# Building an antibody interface around a lysine on Prp

A lysine stands on a strand of the ribosomal processing cysteine protease Prp, offering a positive tip for charge pairing and a long stem for packing. The site around it includes neighbouring strands, a helix and a glycine-rich turn.

The target: MIHIMIAVDTDGNLRSLKAEGHSMSAAKGSNIICAAVSAQLRSVVRVLQNGIGLKSLVSADRDGLLELSVETEDGENRWLTGVTDVLLAGLIEIERENPRECSIKLVKIE

The starting antibody Fv: VH: QVQLVQSGAEVKKPGASVKVSCKASGYTLDIPEINWVRQAPGQGLEWIGWIKLKNDDSKYNEKFKGRVTMTRDTSISTAYMELSRLRSDDTAVYYCATLTLDDWEVEFYWGQGTLVTVSS VL: DIQMTQSPSSLSASVGDRVTITCKASQNKNSHRAWFQQKPGKAPKALIYSTSKLQSGVPSRFSGSGSGTDFTLTISSLQPEDFATYYCQQDSLTSYTFGQGTKLEIK

Computed backbone of the complex, before any changes:
């Protein structure tokens, strides 16, 4: 089972993400749900590299833990809001279709 | 793999400017930004700023605002740092550095360093 | 503006010793803390990233730990090639800040 914790701020912008269980299974290469989650996360990490007025920091380890943090300039970042909305929509749909394989926890922070 | 190659050493007079280049080669699509860092003789590491190779985004250490300009030429994967109104205490080795994520592995790369000497 | 304070500023130890270097950040801006090794005339080399994750190719005698504003680098059994200056570092949107360095000398 993949556990994803996502923190967003009051503007709906991604601040951090922690994903566990993503790479622990010997069957993860054949697991469609693991592949779908991995593709979604990889896309967001790549897109954030092109962001303006922000910096993302990613760490991963061989134990299947992925951590992502996003730091922004003050003020609105509607581009990041759009990226966040796509990420949440994708992950929430995966969880809804596969509640035994994927668990999303959304947290709002200041 | 990524390699960062910097321009050669420079000797400058006070009041002049210097422009150091940092060319990235190898798997450069994964480079989010280039950091510029300097080290005066016998001193520690001092961050100057970062610039993204893919867009116009950058950040400067406040200590250098007004004297430093970072630019890029994406077509040749090269970042530049220009420091103006040089003083003798700007004598240092200037490094470019980056951190990449390839296949969920973090890798650090540093250029070889560029010695800039400011003397009369 | 984040300041990084290392201690000690210099250290003498023998081959085989356990060595601990500490770093205190003035603010807890993020969890992306790193440790670098630098030998004379060379660019810095990464040892630890994200506080505790060992860089590929770095011997397992190096380890990092910490939380909040306090973090450490430990060398469990000092080797002759570990003579160097060590820097802690914090990476954020507005800074790429280094500690002042710890010079490690072997006796």
């Amino acid at each position: 089972m993949i556990h994803i914790m996502i923190a967003v701020d009051t503007d709906g912008n991604l601040r951090s993400l922690k994903a566990e269980g993503h790479s622990m299974s010997a069957a993860k290469g054949s697991n469609i749900i693991c592949a779908a989650v991995s593709a979604q996360l990889r896309s967001v990490v790549r897109v954030l590299q092109n962001g303006i007025g922000l910096k993302s920091l990613v760490s991963a380890d061989r134990d299947g833990l992925l951590e992502l943090s996003v730091e922004t300039e003050d003020g609105e970042n509607r581009w990041l809001t759009g990226v966040t909305d796509v990420l949440l929509a994708g992950l929430i749909e995966i969880e809804r279709e596969n509640p035994r394989e994927c668990s999303i926890k959304l947290v709002k922070i200041e | 793999q990524v390699q960062l190659v910097q321009s050669g050493a420079e000797v400058k007079k006070p009041g002049a400017s210097v422009k150091v280049s940092c060319k990235a080669s190898g798997y450069t699509l994964d480079i989010p930004e280039i950091n510029w860092v300097r080290q005066a003789p016998g001193q520690g590491l001092e961050w100057i700023g970062w610039i993204k190779l893919k867009n116009d985004d950058s950040k400067y250490n406040e200590k250098f605002k007004g004297r430093v300009t970072m630019t890029r030429d994406t077509s040749i994967s090269t970042a530049y740092m220009e420091l103006s109104r040089l003083r003798s205490d700007d004598t240092a080795v200037y490094y470019c550095a980056t951190l990449t994520l390839d296949d969920w592995e973090v890798e650090f790369y540093w250029g070889q360093g560029t010695l800039v000497t400011v003397s009369s | 503006d984040i300041q990084m304070t290392q201690s000690p500023s210099s250290l003498s130890a023998s081959v085989g010793d356990r060595v601990t270097i500490t770093c205190k950040a003035s603010q807890n801006k993020n969890s992306h803390r790193a440790w670098f090794q630098q030998k004379p005339g060379k660019a810095p080399k990464a040892l630890i990233y994200s506080t505790s994750k060992l860089q590929s190719g770095v011997p397992s005698r190096f380890s990092g730990s910490g939380s909040g504003t306090d973090f450490t680098l430990t060398i469990s059994s000092l080797q002759p090639e570990d003579f160097a200056t060590y820097y802690c570092q914090q990476d954020s949107l507005t800074s790429y800040t280094f500690g002042q360095g710890t010079k490690l000398e072997i006796k």

All structures and outcomes here were computed by a model, with no experimental check. Numbering is sequential along each chain. Antibody residues are labelled heavy or light, and all others belong to the target.

That lysine, Lys55, began in salt bridges with heavy Glu33 and light Asp91. Each candidate was built on, and compared with, the best design so far, called the working design.

## The strands and the turn

For heavy Asp57→Lys + heavy Leu101→Phe + light Asn30→Asp + light Tyr49→Ser, the model predicted greatly impaired binding. It found no reliable pose. Heavy Asp57 had hydrogen-bonded to the Gly53 backbone, heavy Leu101 had rested on Val58, and light Tyr49 had held Ser59 and Ala60. Several supports changed together, so the cause was unclear.

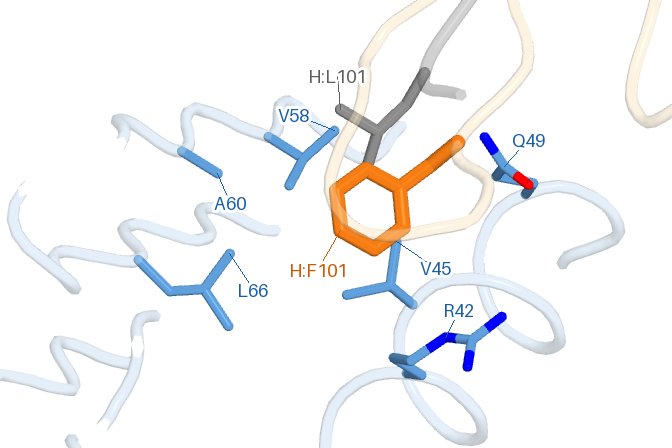
Heavy Leu101→Phe near target Val45, Gln49 and Val58, with the old side chain gray, the new one orange and target residues blue. Here and below, any dashes link polar atoms that lie close in one sampled model; a bond that most other predictions lack is treated as absent in the text.

Heavy Asn55→Phe + light Ser50→Asn + light Leu93→Phe made for an essentially unchanged binder in the model. Heavy Phe55 still lay against Ile52 but lost the hydrogen bond to Asn50, a residue that heavy Ile31 now bonded instead. Light Asn50 kept the bond to Ser59, and light Phe93 covered much the same patch as the leucine.

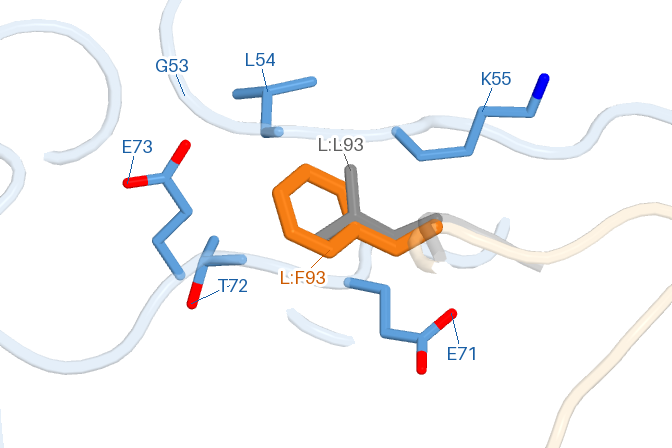
Light Leu93→Phe beside target Leu54, Lys55 and Glu71.

Heavy Lys52→Phe + light Ser50→Arg likely diminished binding sharply, according to the model. No convincing complex emerged. Heavy Lys52 had donated hydrogen bonds to the Gly51 and Leu54 backbone, which a phenyl ring cannot do. Arginine may also have crowded Ser59.

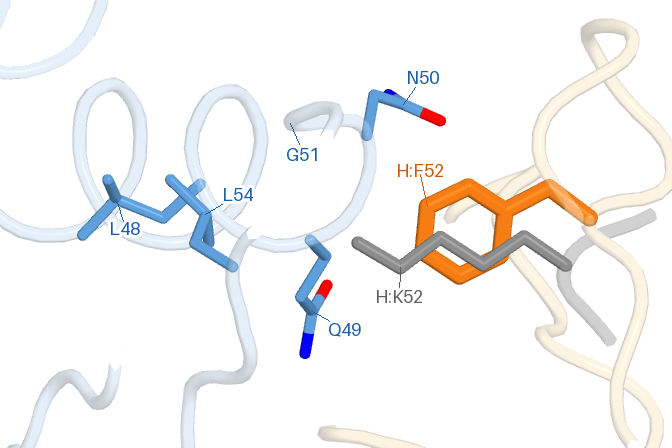
Heavy Lys52→Phe by target Gly51 and Leu54.

Against the working design, heavy Lys54→Gln + heavy Asp57→Glu was predicted to be about equivalent. The glutamine leaned on Asn50 as the lysine had. The glutamate preserved the Ile52 and Gly53 contacts, along with a like charge near Glu73.

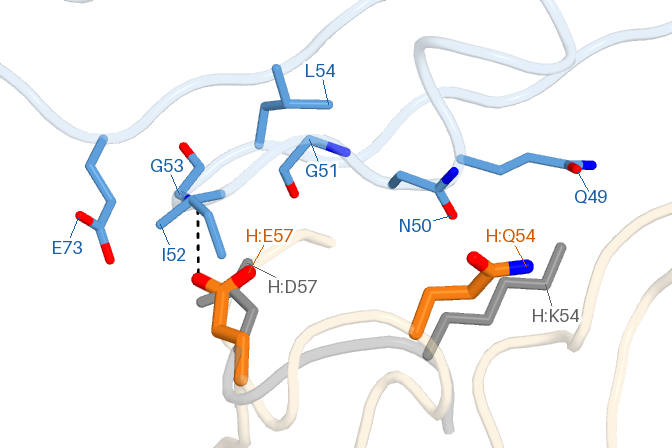
Heavy Asp57→Glu and heavy Lys54→Gln near target Asn50, Ile52 and Gly53.

Modelling heavy Lys52→Thr + light Ser92→Tyr + light Leu93→Ser gave severely impaired binding. The pose became uncertain. Threonine was probably too short to reach the turn's backbone, while serine could hardly replace light Leu93's broad cover of Leu54, Lys55 and Glu71 through Glu73.

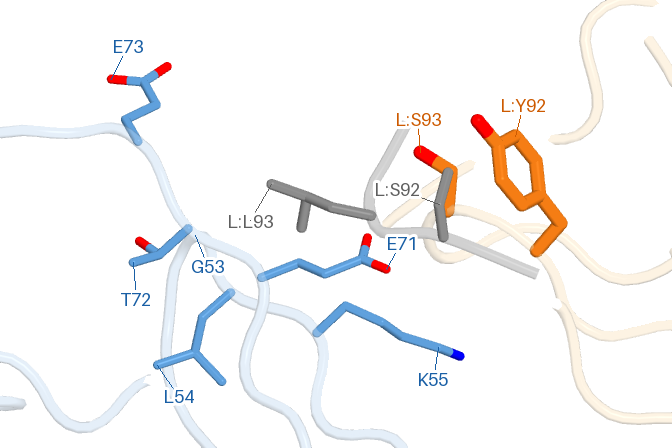
Light Leu93→Ser and light Ser92→Tyr beside target Lys55 and Glu71.

Light Asn30→Lys + light Ser50→Asn left predicted binding about where it was. Light Asn30 had only grazed Glu71, and the lysine found no lasting partner. Light Asn50 again bonded to Ser59 and added some packing there, without evident benefit.

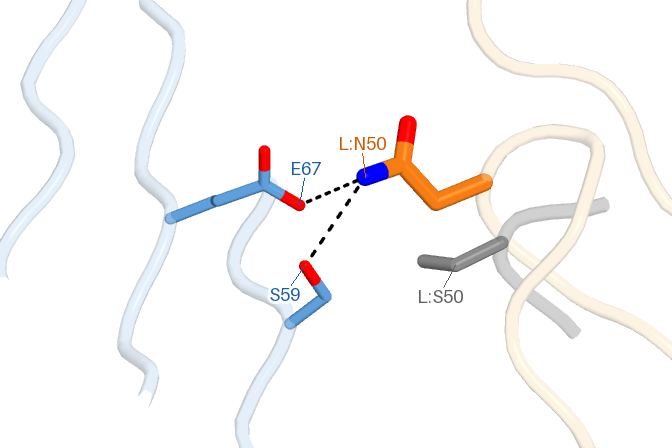
Light Ser50→Asn near target Ser59 and Glu67.

Heavy Asp30→Glu + heavy Lys52→Leu + light Asn30→Leu + light His32→Ile was expected to weaken binding greatly. The model could not place it confidently. Heavy Asp30's salt bridge to Arg46 and light His32's contact with Leu57 were both at stake. Still, every candidate replacing heavy Lys52 had lost its pose, suggesting that its backbone bonds mattered.

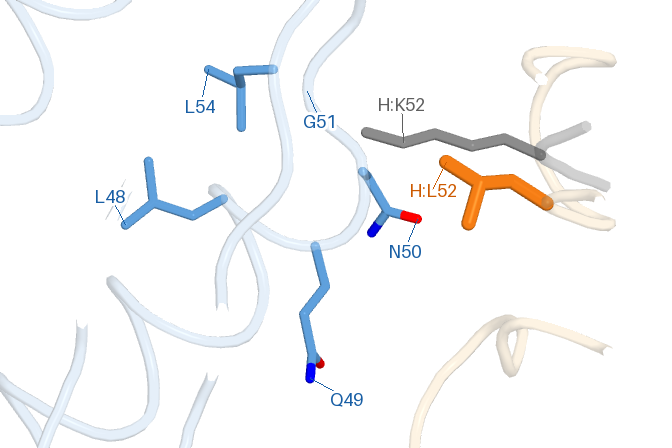
Heavy Lys52→Leu by target Gly51 and Leu54.

## The helix face and the neighbouring strands

Compared with the working design, heavy Asp103→Gly + heavy Trp104→Phe + light Asn30→Lys was computed to bind more strongly. Heavy Trp104 had touched Arg42 and Leu66, and the smaller phenylalanine also reached Leu41, Val45 and Ala60. It plausibly fitted this largely hydrophobic patch better, perhaps helped by glycine's flexibility. Light Lys30 met Ser69, and light Lys29 gained a salt bridge to Glu71. No replacement could claim sole credit, and all were carried forward.

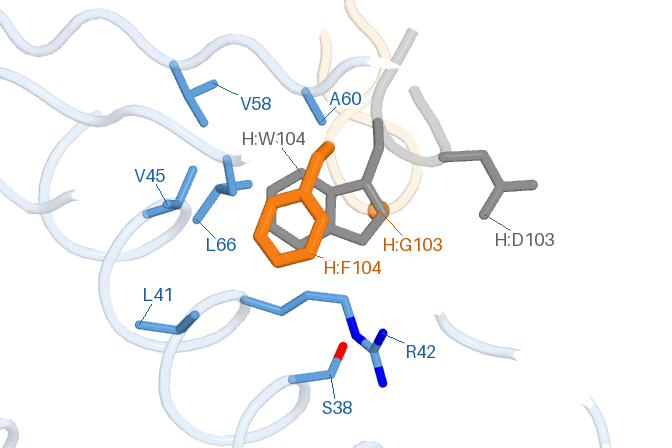
Heavy Trp104→Phe and heavy Asp103→Gly near target Leu41, Arg42, Val45 and Leu66.

The model reported roughly unaltered binding for heavy Asp57→Glu + light His32→Trp. The glutamate kept its hold on the turn but brought negative charge back near Glu73. Despite its larger ring, the tryptophan packed only against Leu57, like the histidine.

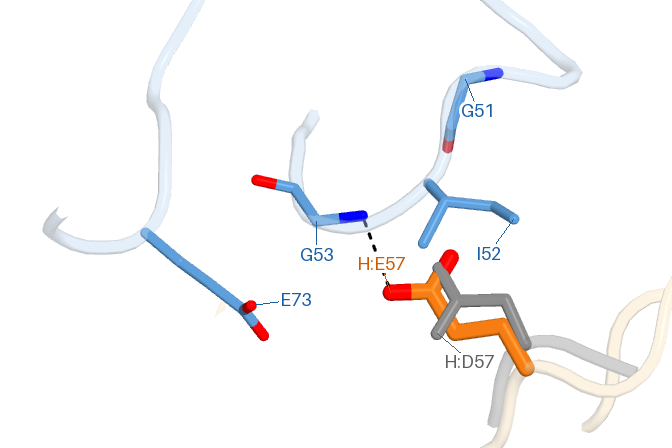
Heavy Asp57→Glu near target Ile52, Gly53 and Glu73.

Heavy Leu99→Asp + heavy Phe104→His + light Ser92→Phe made for a far worse binder in the prediction. No dependable pose remained. Polar histidine probably suited the patch around Leu41, Val45 and Leu66 poorly, though the other replacements added charge and bulk at the interface's margins.

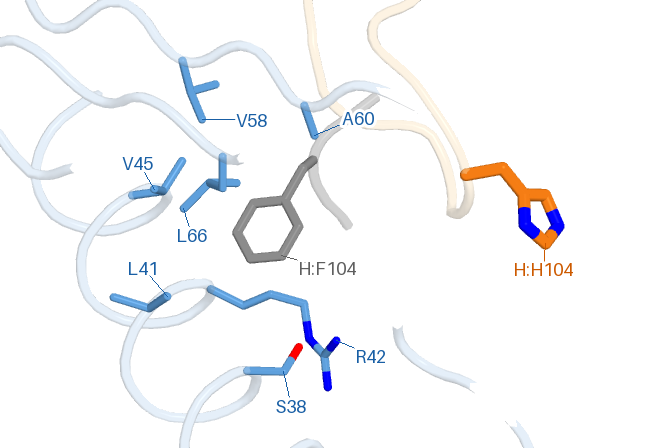
Heavy Phe104→His laid onto the earlier design's pose, among target Leu41, Val45 and Leu66.

From what the model said, heavy Leu53→Ile + heavy Asp57→Glu + light Ser31→Asn + light His32→Trp likely enhanced binding. Light Ser31 had brushed Leu57, whereas the asparagine hydrogen-bonded to Ser69. Light Trp32 now spread across Lys55, Ser56, Leu57 and Ser69. Heavy Glu57 kept the turn contacts, and heavy Ile53 made no steady contact.

Since heavy Glu57 and light Trp32 had been neutral as a pair, the gain apparently needed light Asn31, heavy Ile53 or both. The asparagine may have helped seat the neighbouring ring. This became the working design.

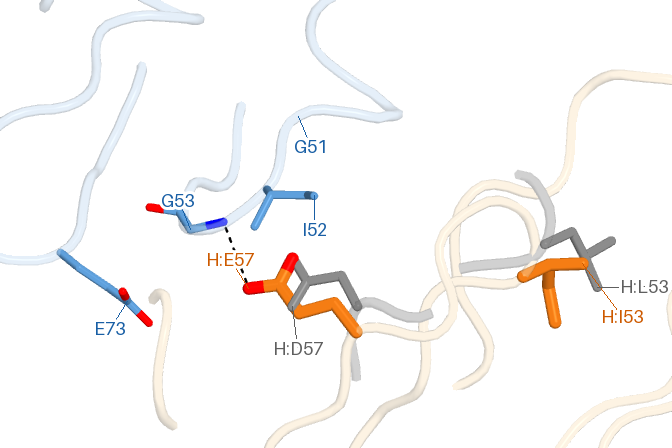
Heavy Asp57→Glu and heavy Leu53→Ile near target Ile52, Gly53 and Glu73.

## Around Lys55

Heavy Leu99→Phe + light Asp91→Asn came out stronger than the working design in the model. Light position 91 gave up its salt bridge to Lys55, and light Tyr96 gained packing and a hydrogen bond there. With heavy Glu33 still pairing the charge, another acid may have been unnecessary. Heavy Phe99 only skimmed Gln49, like the leucine, so its share was unclear. Both replacements were kept.

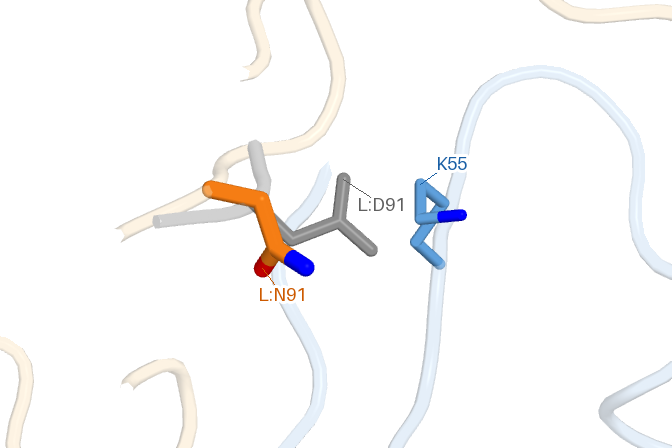
Light Asp91→Asn beside target Lys55.

For heavy Thr100→Val + light Ser92→Thr, the model predicted impaired binding. Heavy position 100 had no steady target contact before or after, and light position 92 merely lost a faint touch on Lys55. The contacts did not explain the decline.

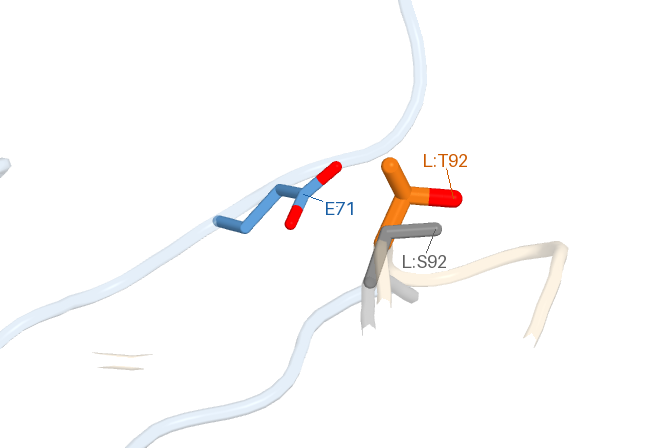
Light Ser92→Thr near target Glu71.

Heavy Pro32→Thr + heavy Glu57→Thr + light Trp32→Pro yielded a much poorer predicted binder. Heavy Thr32 still met Gln49, but heavy Thr57 lost Ile52 and light Pro32 retained only Leu57. The light Lys29 bridge to Glu71 and heavy Phe104's contact with Val45 also vanished. Lost packing probably outweighed any relief from removing the acid near Glu73.

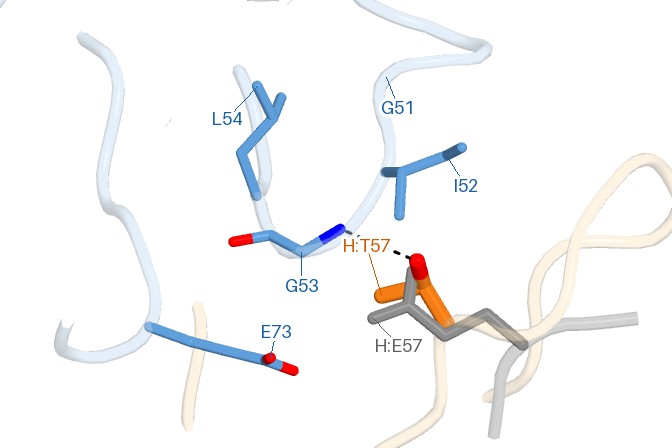
Heavy Glu57→Thr near target Ile52, Gly53 and Glu73.

Light Asn91→Asp + light Ser92→Thr likely diminished binding, by the model's account. The salt bridge to Lys55 returned, but light Tyr96 stopped packing there and light Tyr49 left Ser59. Light Thr92 had also appeared in an earlier decline, so the aspartate could not be blamed alone.

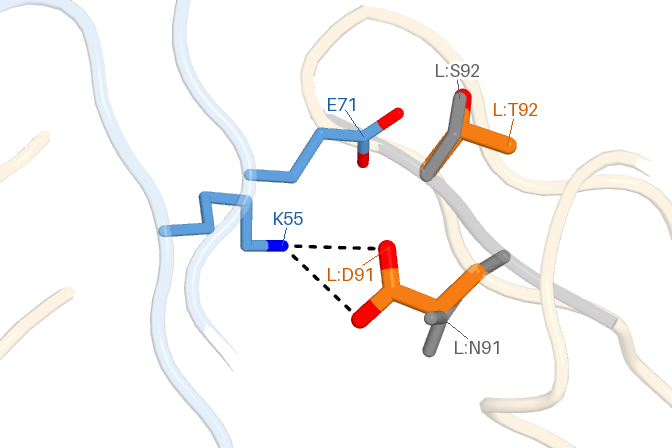
Light Ser92→Thr and light Asn91→Asp near target Lys55 and Glu71.

Next to the working design, heavy Glu57→Met + heavy Leu101→Glu + light Trp32→Leu + light Ser92→Thr was predicted to be far weaker. It had no trustworthy pose. Charge at heavy position 101, where leucine had packed against Val45 and Gln49, was a plausible cost, as was losing the broad tryptophan ring.

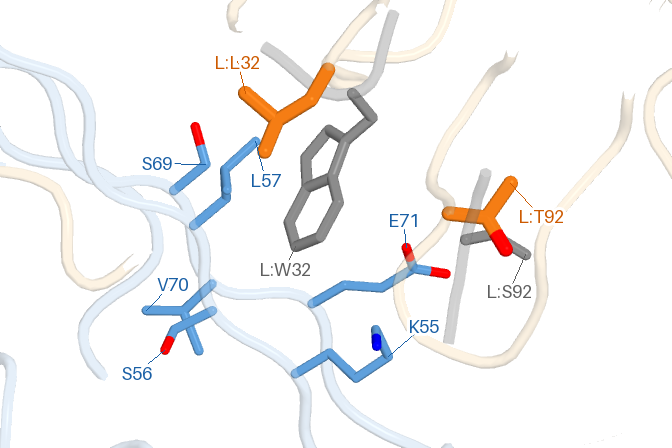
Light Trp32→Leu and light Ser92→Thr laid onto the earlier design's pose, near target Lys55, Leu57 and Glu71.

## What Prp wants from a binder

The best design overall was the candidate that added heavy Leu99→Phe + light Asp91→Asn. It was predicted to bind far better than the start, with moderate confidence in its interface.

Its sequences: VH: QVQLVQSGAEVKKPGASVKVSCKASGYTLDIPEINWVRQAPGQGLEWIGWIKIKNDESKYNEKFKGRVTMTRDTSISTAYMELSRLRSDDTAVYYCATFTLDGFEVEFYWGQGTLVTVSS VL: DIQMTQSPSSLSASVGDRVTITCKASQNKKNWRAWFQQKPGKAPKALIYSTSKLQSGVPSRFSGSGSGTDFTLTISSLQPEDFATYYCQQNSLTSYTFGQGTKLEIK

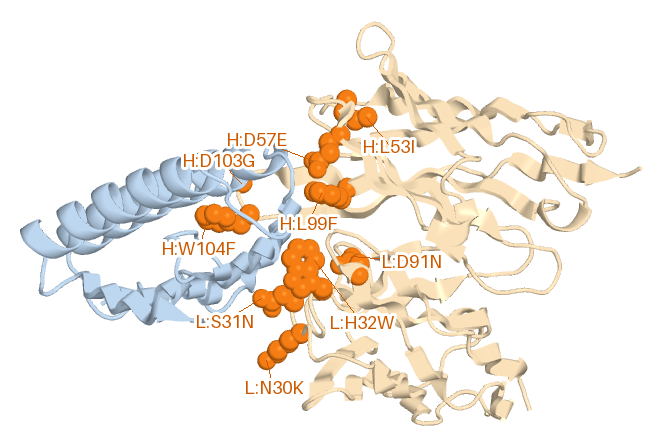
The final complex, with the target pale blue, the binder pale orange and side chains that differ from the start as orange spheres.

The predictions favored hydrophobic side chains against the helix: heavy Phe104 by Leu41, Val45 and Leu66, and heavy Leu101 by Val45 and Gln49. At the turn, they favored a long hydrogen-bond donor, heavy Lys52, with either aspartate or glutamate at heavy position 57.

Around Lys55, the preferred arrangement combined an acid, heavy Glu33, with neutral light Asn91 and packing from heavy Trp50 and light Trp32, Leu93 and Tyr96. Light Asn31 supplied a polar partner for Ser69. Salt bridges joined heavy Asp30 to Arg46, heavy Lys59 to Glu73 and light Lys29 to Glu71.

The predictions argued against replacing heavy Lys52, putting polar side chains at heavy 101 or 104, shrinking light Trp32 or Leu93, and enlarging light Ser92. Each warning came from combined replacements, so it applies less certainly to any one alone.